The target is the UPF0235 protein CAHE_0663 from Cardinium.

Target sequence: MTLSHPSLYFLHIYARPKSHQDKIEGWIGEGEKYILHLRVMAPPEGGKANKAIIALLAQMFGIAKSHITLVRGATARRKIFKIASWSALLAEKLPPLPPSCGKLF

Starting nanobody, numbered sequentially along the chain: EVQLVESGGGVVQPGGSLRLSCAASGFTFDIGTMYWYRQAAGIERELIASITLRGSAKYVDSVKGRFTISRDNSENTMYLQMNSLRAEDTGLYYCATGAFVRGWLRAVWGQGTLVTVSS

Modelled complex:
Amino acid sequence: MTLSHPSLYFLHIYARPKSHQDKIEGWIGEGEKYILHLRVMAPPEGGKANKAIIALLAQMFGIAKSHITLVRGATARRKIFKIASWSALLAEKLPPLPPSCGKLF
Amino acid sequence: EVQLVESGGGVVQPGGSLRLSCAASGFTFDIGTMYWYRQAAGIERELIASITLRGSAKYVDSVKGRFTISRDNSENTMYLQMNSLRAEDTGLYYCATGAFVRGWLRAVWGQGTLVTVSS
Repeated sequence: MTLSHPSLYFLHIYARPKSHQDKIEGWIGEGEKYILHLRVMAPPEGGKANKAIIALLAQMFGIAKSHITLVRGATARRKIFKIASWSALLAEKLPPLPPSCGKLF
Repeated sequence: EVQLVESGGGVVQPGGSLRLSCAASGFTFDIGTMYWYRQAAGIERELIASITLRGSAKYVDSVKGRFTISRDNSENTMYLQMNSLRAEDTGLYYCATGAFVRGWLRAVWGQGTLVTVSS
């Protein structure tokens, strides 16, 4: 038993395949829940978009692709990915929360 | 679950100073950037400052130069030093962060601490 240990985290994604670029777009929320919106150039067929999404998330977090697993939504725009190792350093890589459309200087 | 509790609010004269604290408790392992918001009566909450895990601070123009955000990661506590206070700084001050709650990433808020600037 530990005082604090890494937890498995489920990241909820809304993905747009066949886009003009691979991009993390930011959080879109209703109420207290937020979904991370992203785009990938890869088409949805044959799991190509899912693979591109894993690569994009791995690049954002600076972690190996094997730490990111699709657990729900293989054929849907709304997807859930498991992140095997989580820390405050990974949390810093996410787009800002709460939504921060205003400019901070 | 992560919980945030603000403290340090009070009544102060214009030109005065206050130091607010935001203590985080519960599962704080995944707390990254922390934020201060304020809410005057009849107005929506406004973001006023943020600080990253590594201590990089940002401010809105209206408080820049007067307020200083800081954090002590060993105590899971964020601070807001407020100097040269003005009547328009009156309001409820909230801290916030992003955290996972039952599988969802969401904003977690404290209950707020009241700052009143009046003579």

All structures and binding changes here are computed predictions, not measurements.

## I31L/Y59F

Can I order I31L/Y59F without worrying about losing binding? Yes, binding is predicted to hold steady. Ile31 in the binder's CDR1 only grazes target Ala88, and leucine makes no lasting contact. Neither ring at CDR2 position 59 settles against the target. Binder Asp30 loses its hydrogen bond to target Tyr9 at no apparent cost. The starting design remains the incumbent, the best so far and the parent of the next mutant.

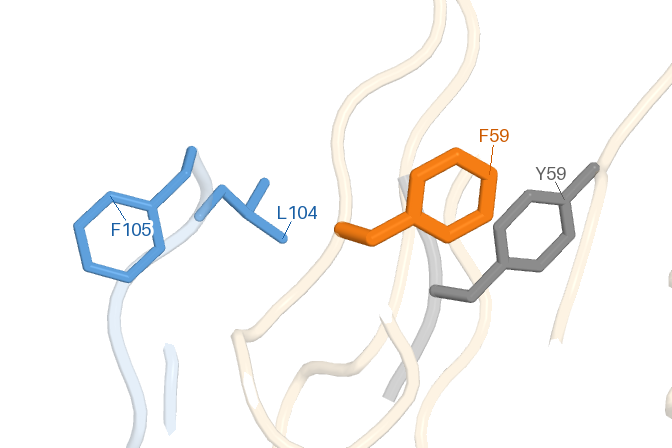
Y59F near target Leu104 and Phe105, with the old side chain gray, the new one orange and target residues blue. Dashes in these pictures mark polar contacts in a single prediction; the description keeps to bonds found in a majority of the models.

## R54Y

Does predicted binding drop with R54Y? No, it holds steady. In CDR2, arginine brushes target Leu89 and Glu92, while tyrosine rests against Leu89. Contacts elsewhere are both gained and lost, and the incumbent stays.

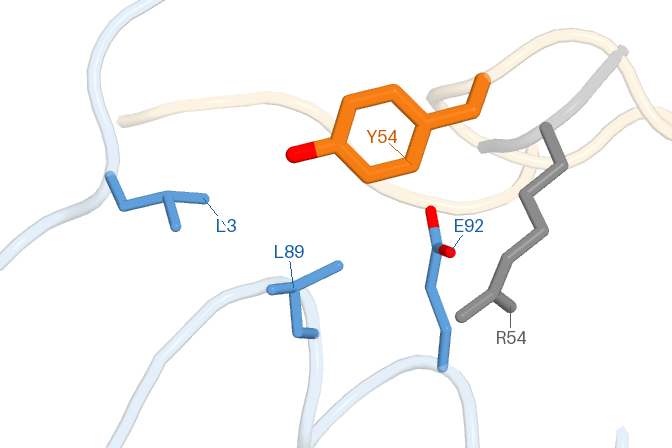
R54Y beside target Leu3, Leu89 and Glu92.

## G98P

If the G98P mutant were built, would it beat the incumbent? Most likely, yes: it is predicted to bind better. Gly98 in the binder's CDR3 hardly reaches target Leu97, whereas proline packs against both Leu94 and Leu97. The pose shifts, bringing binder Tyr37 onto target Pro99 and binder Trp104 onto target Phe10 and Ile80. Proline's nonpolar ring plausibly suits the two leucines, and it may also stiffen the loop. G98P is carried forward.

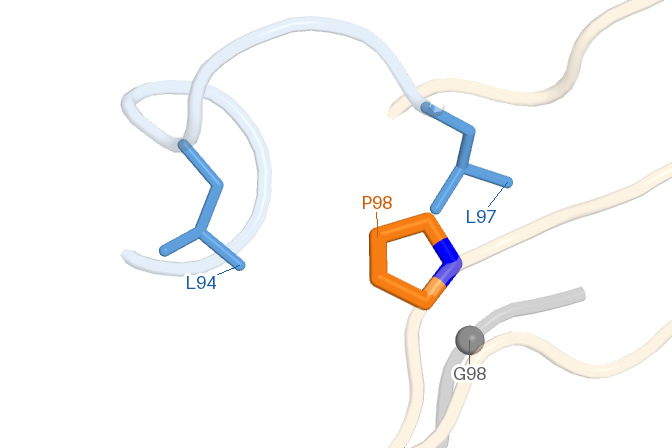
G98P with target Leu94 and Leu97.

## G32N/G103V

Would you expect G32N/G103V to help the binder engage? No, it is predicted to hinder engagement badly. Binder Gly32 lies close to target Ala88, Ala91 and Glu92, and binder Gly103 shares a backbone hydrogen bond with target Phe10. The mutant cannot be placed reliably on the target. Crowding is a possible cause, but neither substitution can be blamed alone.

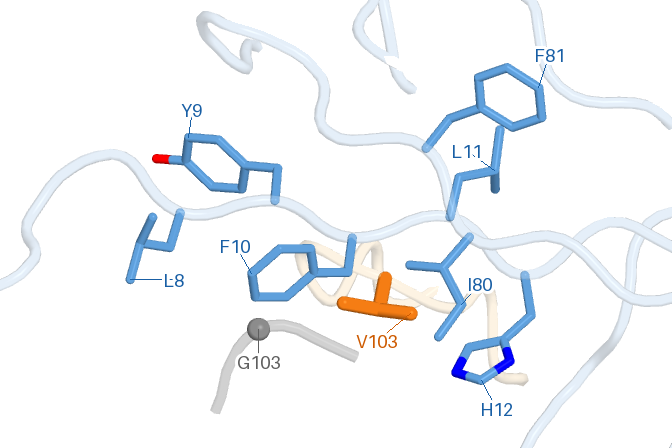
G103V, overlaid on the earlier pose, beside target Leu8 through His12, Ile80 and Phe81.

## L105K

Is the nanobody a worse binder after L105K? Yes, it is predicted to bind worse. Leu105 in CDR3 sits against target Trp27 and Leu94, and with lysine the binding pose becomes uncertain. The likely problem is the cost of putting a charge against this hydrophobic patch.

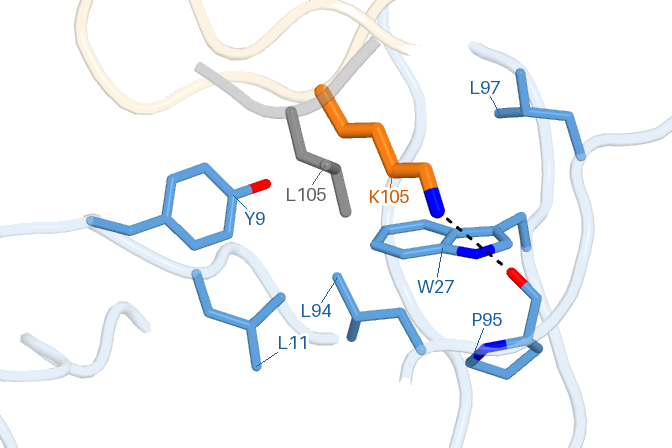
L105K among target residues including Tyr9, Trp27, Leu94 and Leu97.

## Y35D/G103N

Can I order Y35D/G103N without risking binding? No, predicted binding falls steeply. In the incumbent, binder Tyr35 lies on target Pro96 and Leu97, and binder Gly103 bonds to the backbone of target Phe10. No dependable pose emerges for the mutant. Trading an aromatic ring for a short acid beside nonpolar residues could be costly, though the asparagine may contribute too.

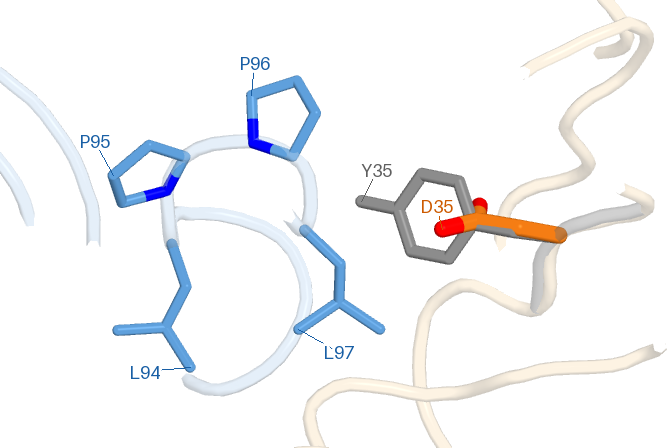
Y35D, overlaid on the earlier pose, with target Leu94, Pro95, Pro96 and Leu97.

## F29V

Judge the F29V mutant: does binding drop? No, it is expected to stay level. Phe29 in CDR1 only skims target Trp86, and valine has no persistent contact, so the ring seems to contribute little. The incumbent is unchanged.

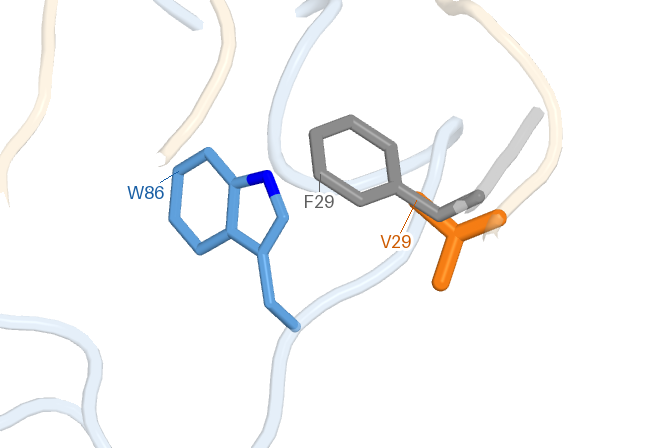
F29V near target Trp86.

## R102W/A107V

Would an R102W/A107V mutant outdo the incumbent? Most likely, yes, as computed binding improves. In CDR3, Arg102 has no stable partner, while tryptophan lightly touches target Tyr9, Phe10 and His12. Binder Val107 keeps alanine's contacts with target Tyr34 and Leu97 and offers them more nonpolar surface.

Elsewhere, binder Thr33 gains hydrogen bonds to target Glu92, and binder Tyr35 gains one to the backbone of target Leu97, although some packing on target Phe10 and Pro99 is lost. The credit cannot be divided, and both substitutions are carried forward.

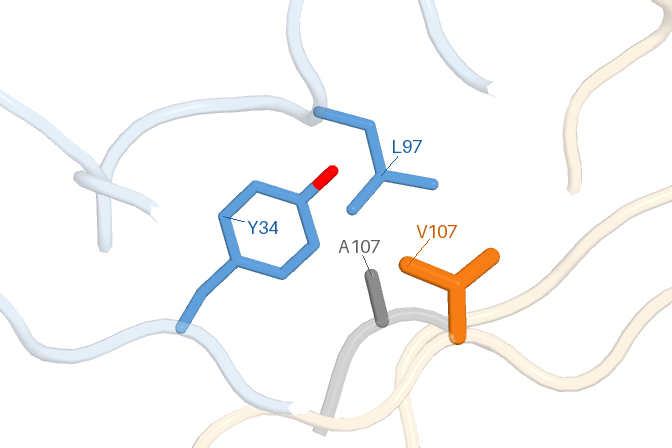
A107V with target Tyr34 and Leu97.

## W102F/L105V

Should W102F/L105V help the binder engage? No, modelled engagement seems unaffected. Binder Phe102 packs against target Phe10, which tryptophan only brushed. Binder Val105 loses leucine's packing on target Tyr34 but keeps the backbone hydrogen bond to it, and still touches target Trp27 and Leu97. The pose shifts, apparently accommodating the smaller side chains, and the incumbent stays.

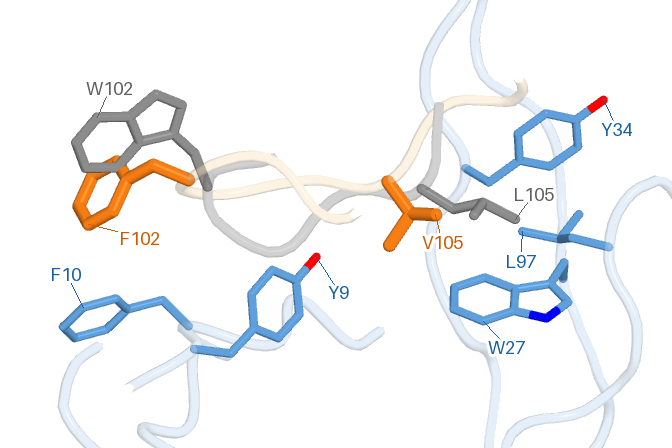
L105V and W102F with target Tyr9, Phe10, Trp27, Tyr34 and Leu97.

## T33P/W104F

Does T33P/W104F make a worse binder than the incumbent? Yes, predicted binding weakens. Binder Thr33 hydrogen-bonds to target Glu92 through both backbone and side chain. Proline, with neither an amide hydrogen nor a hydroxyl, merely rests against it. Binder Phe104 retains tryptophan's contacts with target His12 and Lys33, so the lost bonds are the likelier cause, though neither change is tested alone.

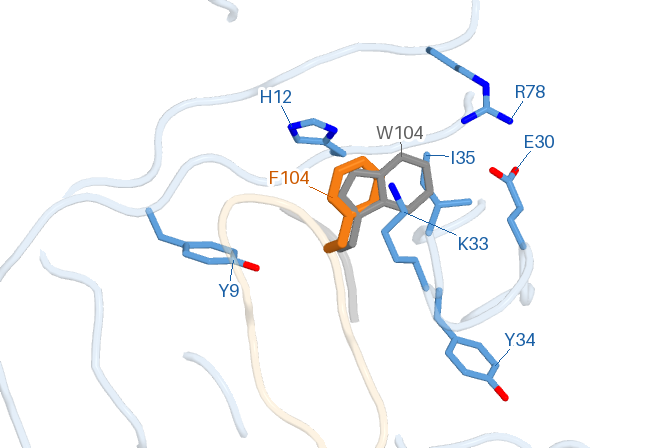
W104F among target residues including Tyr9, His12, Lys33 and Ile35.

## V101W

Can I order V101W and expect to keep binding? Yes, the prediction is about the same. Both valine and tryptophan at this CDR3 position only graze target Tyr9. The extra bulk finds no new partner and is not kept.

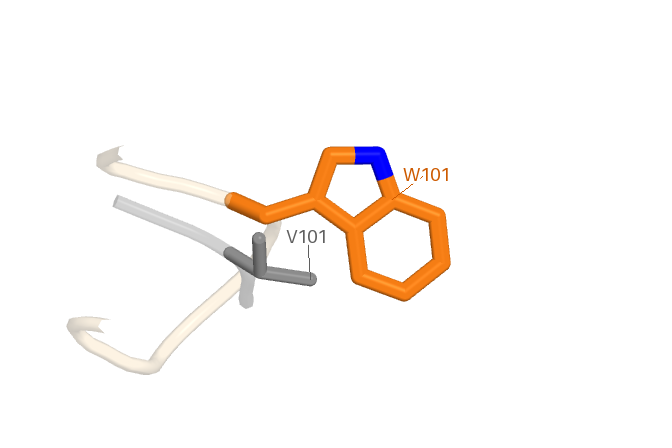
V101W, with no target residue close enough to be drawn.

## T28H/F100W

Does binding fall in the T28H/F100W mutant? No, it is predicted to hold. Binder position 28 makes no regular contact either way. Binder Phe100 nestles among target Tyr9, Trp27, Trp86, Ala91 and Leu94, and tryptophan meets the same residues. This hydrophobic pocket appears to accept either ring, and the incumbent stands.

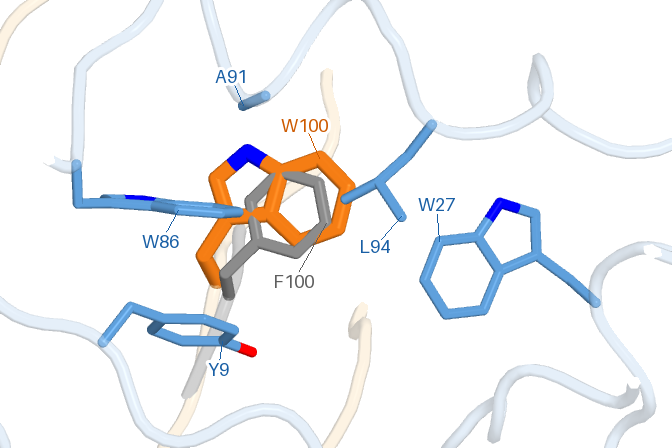
F100W with target Tyr9, Trp27, Trp86, Ala91 and Leu94.

## G103D

Assuming G103D were built, would it beat the incumbent? Probably not, since they are predicted to be even. Binder Gly103 now makes backbone hydrogen bonds to target Tyr9, Phe10 and His12. Aspartate keeps the first and trades the others for packing against His12. It is not carried forward, but it suggests that glycine is dispensable here.

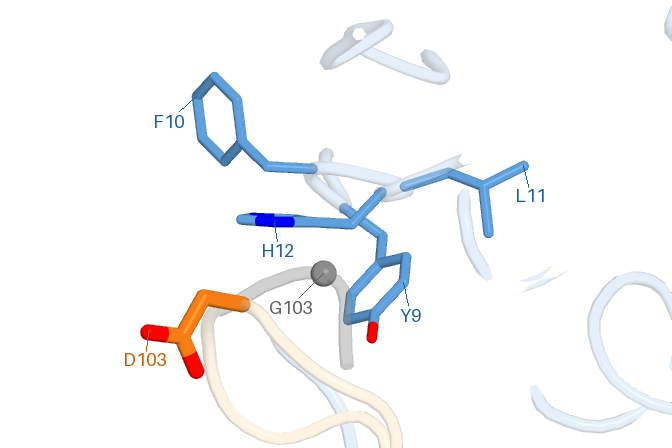
G103D beside target Tyr9, Phe10, Leu11 and His12.

## R54F

Would you expect R54F to help? No, it hinders modelled engagement. Binder Arg54 now packs against target Leu89, as does phenylalanine, but its CDR2 neighbours lose packing: Thr52 on target Glu92 and Leu53 on target Leu89. Tyrosine was tolerated here in the starting design, so these local losses are a better guess at the cause than any general dislike of rings.

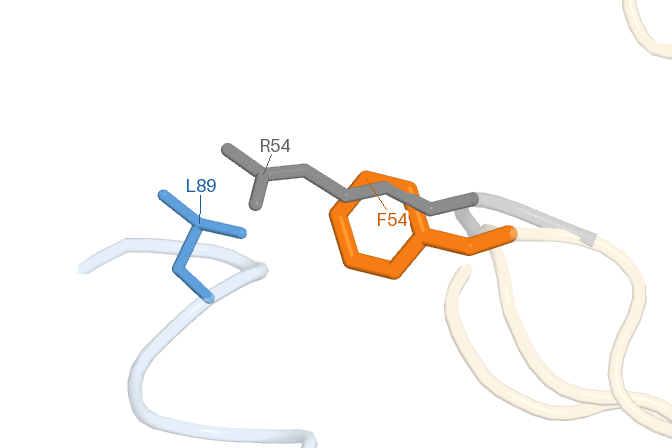
R54F beside target Leu89.

## G103E/L105A

Is the nanobody a worse binder after G103E/L105A? No, it is predicted to bind better. Binder Glu103 gives up glycine's backbone bonds but lies against target Phe10 and His12 and hydrogen-bonds to the histidine. Binder Ala105 loses leucine's contact with target Leu97, keeps those with Trp27 and Tyr34, and adds a backbone hydrogen bond to target Tyr9.

The pose shifts as well. Binder Tyr35 leaves target Pro96 and Leu97 to join binder Tyr37 on target Pro98, and binder Leu47 meets target Leu104. Glutamate's reach and alanine's small size may together let the loop settle differently. The pair is carried forward.

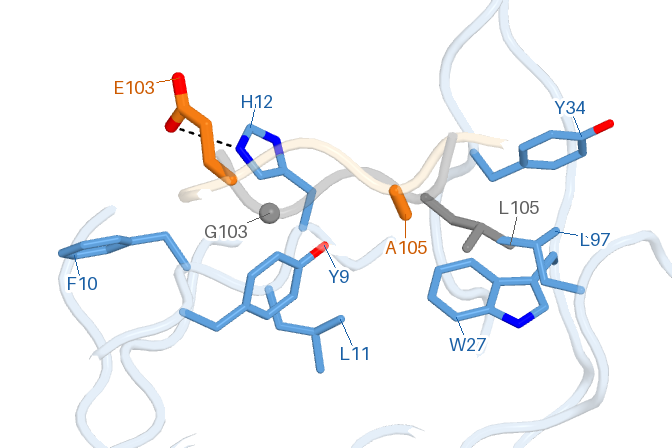
L105A and G103E with target residues including Tyr9, Phe10, His12, Trp27 and Tyr34.

## K58M/V107G

Can I order K58M/V107G without fear of losing binding? No, a large drop is predicted. Lys58 in CDR2 lies against target Leu104 and Phe105, and methionine holds neither. Binder Val107 contacts target Tyr34, Leu97 and Pro98, whereas glycine scarcely reaches Leu97. As the pose moves, binder Tyr35 and Tyr37 leave target Pro98, and binder Tyr59 loses its backbone bond to target Phe105. Either substitution could be responsible, or both.

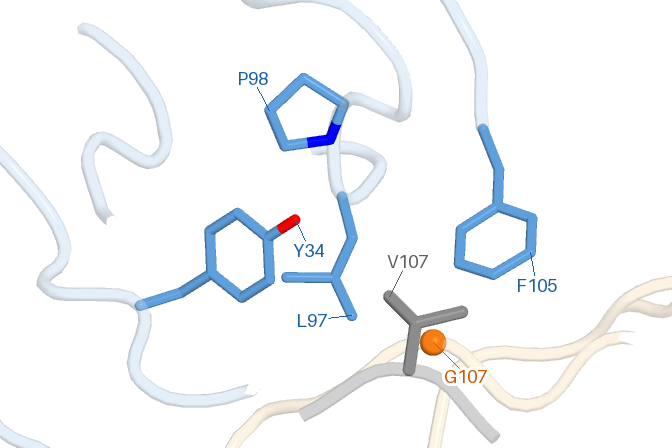
V107G with target Tyr34, Leu97, Pro98 and Phe105.

## G32M/E103T

Judge G32M/E103T: does binding drop? Yes, computed binding drops sharply. Binder Met32 presses against target Ala88 and Ala91, on a helix that glycine only skimmed. Binder Thr103 still hydrogen-bonds to target His12 and adds a bond to the backbone of Phe10, but loses glutamate's packing on both. These contacts do not explain so large a fall. Both mutants that replace binder Gly32 fare very poorly, hinting that room is limited there, though each also changes position 103.

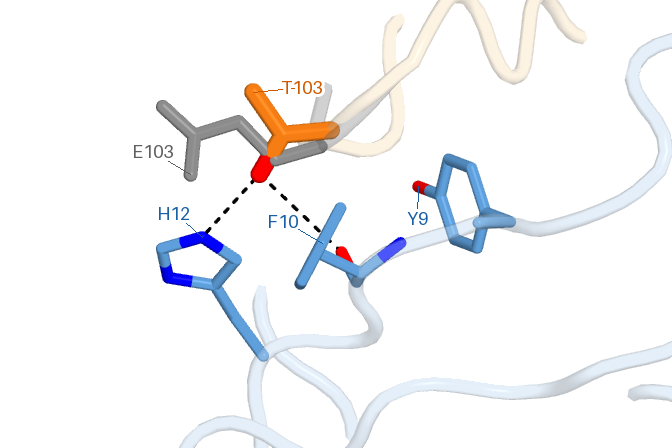
E103T with target Tyr9, Phe10 and His12.

## What the predictions favor

The best design overall is G98P/R102W/G103E/L105A/A107V. It is predicted to bind far better than the starting nanobody, with a confidently modelled interface.

Final sequence: EVQLVESGGGVVQPGGSLRLSCAASGFTFDIGTMYWYRQAAGIERELIASITLRGSAKYVDSVKGRFTISRDNSENTMYLQMNSLRAEDTGLYYCATPAFVWEWARVVWGQGTLVTVSS

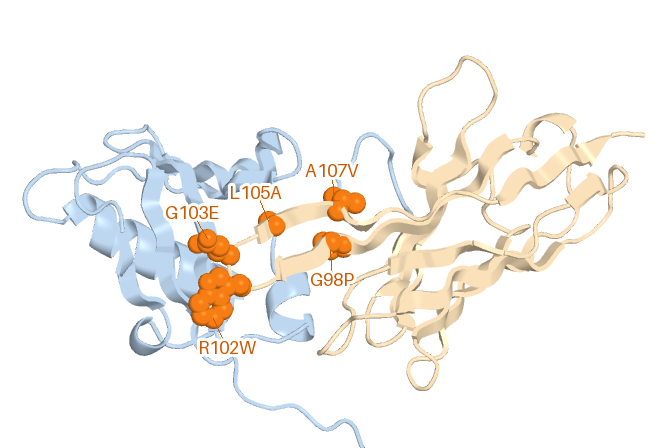
The final complex, with the target pale blue, the binder pale orange and the side chains that differ from the start as orange spheres.

The predictions favor a CDR3 that fits nonpolar side chains to the target's hydrophobic surface. That means proline at 98 against target Leu97, an aromatic ring at 100 among target Tyr9, Trp27 and Trp86, and valine at 107 against target Tyr34, Leu97 and Pro98. Binder position 105 suits an aliphatic residue whose backbone pairs with target Tyr34. Alanine there does best in combination with Glu103, which reaches target His12, while binder Trp102 lies on target Phe10.

Outside CDR3, the favored design keeps a hydrogen-bond donor, Thr33, facing target Glu92, and the rings of Tyr35 and Tyr37 on target Pro98. Binder Leu53 and Arg54 cover target Leu89, while binder Leu47, Lys58 and the Tyr59 backbone hold the target's C-terminal tail. Binder positions 28, 29, 31 and 101 tolerate the changes tried but gain nothing from them.

The predictions argue against lysine at binder position 105 and phenylalanine at 54. Less certainly, because these changes come only in pairs, they also discourage enlarging Gly32, placing proline at 33 or aspartate at 35, using valine, asparagine or threonine at 103, and giving up the contacts of Lys58 and Val107.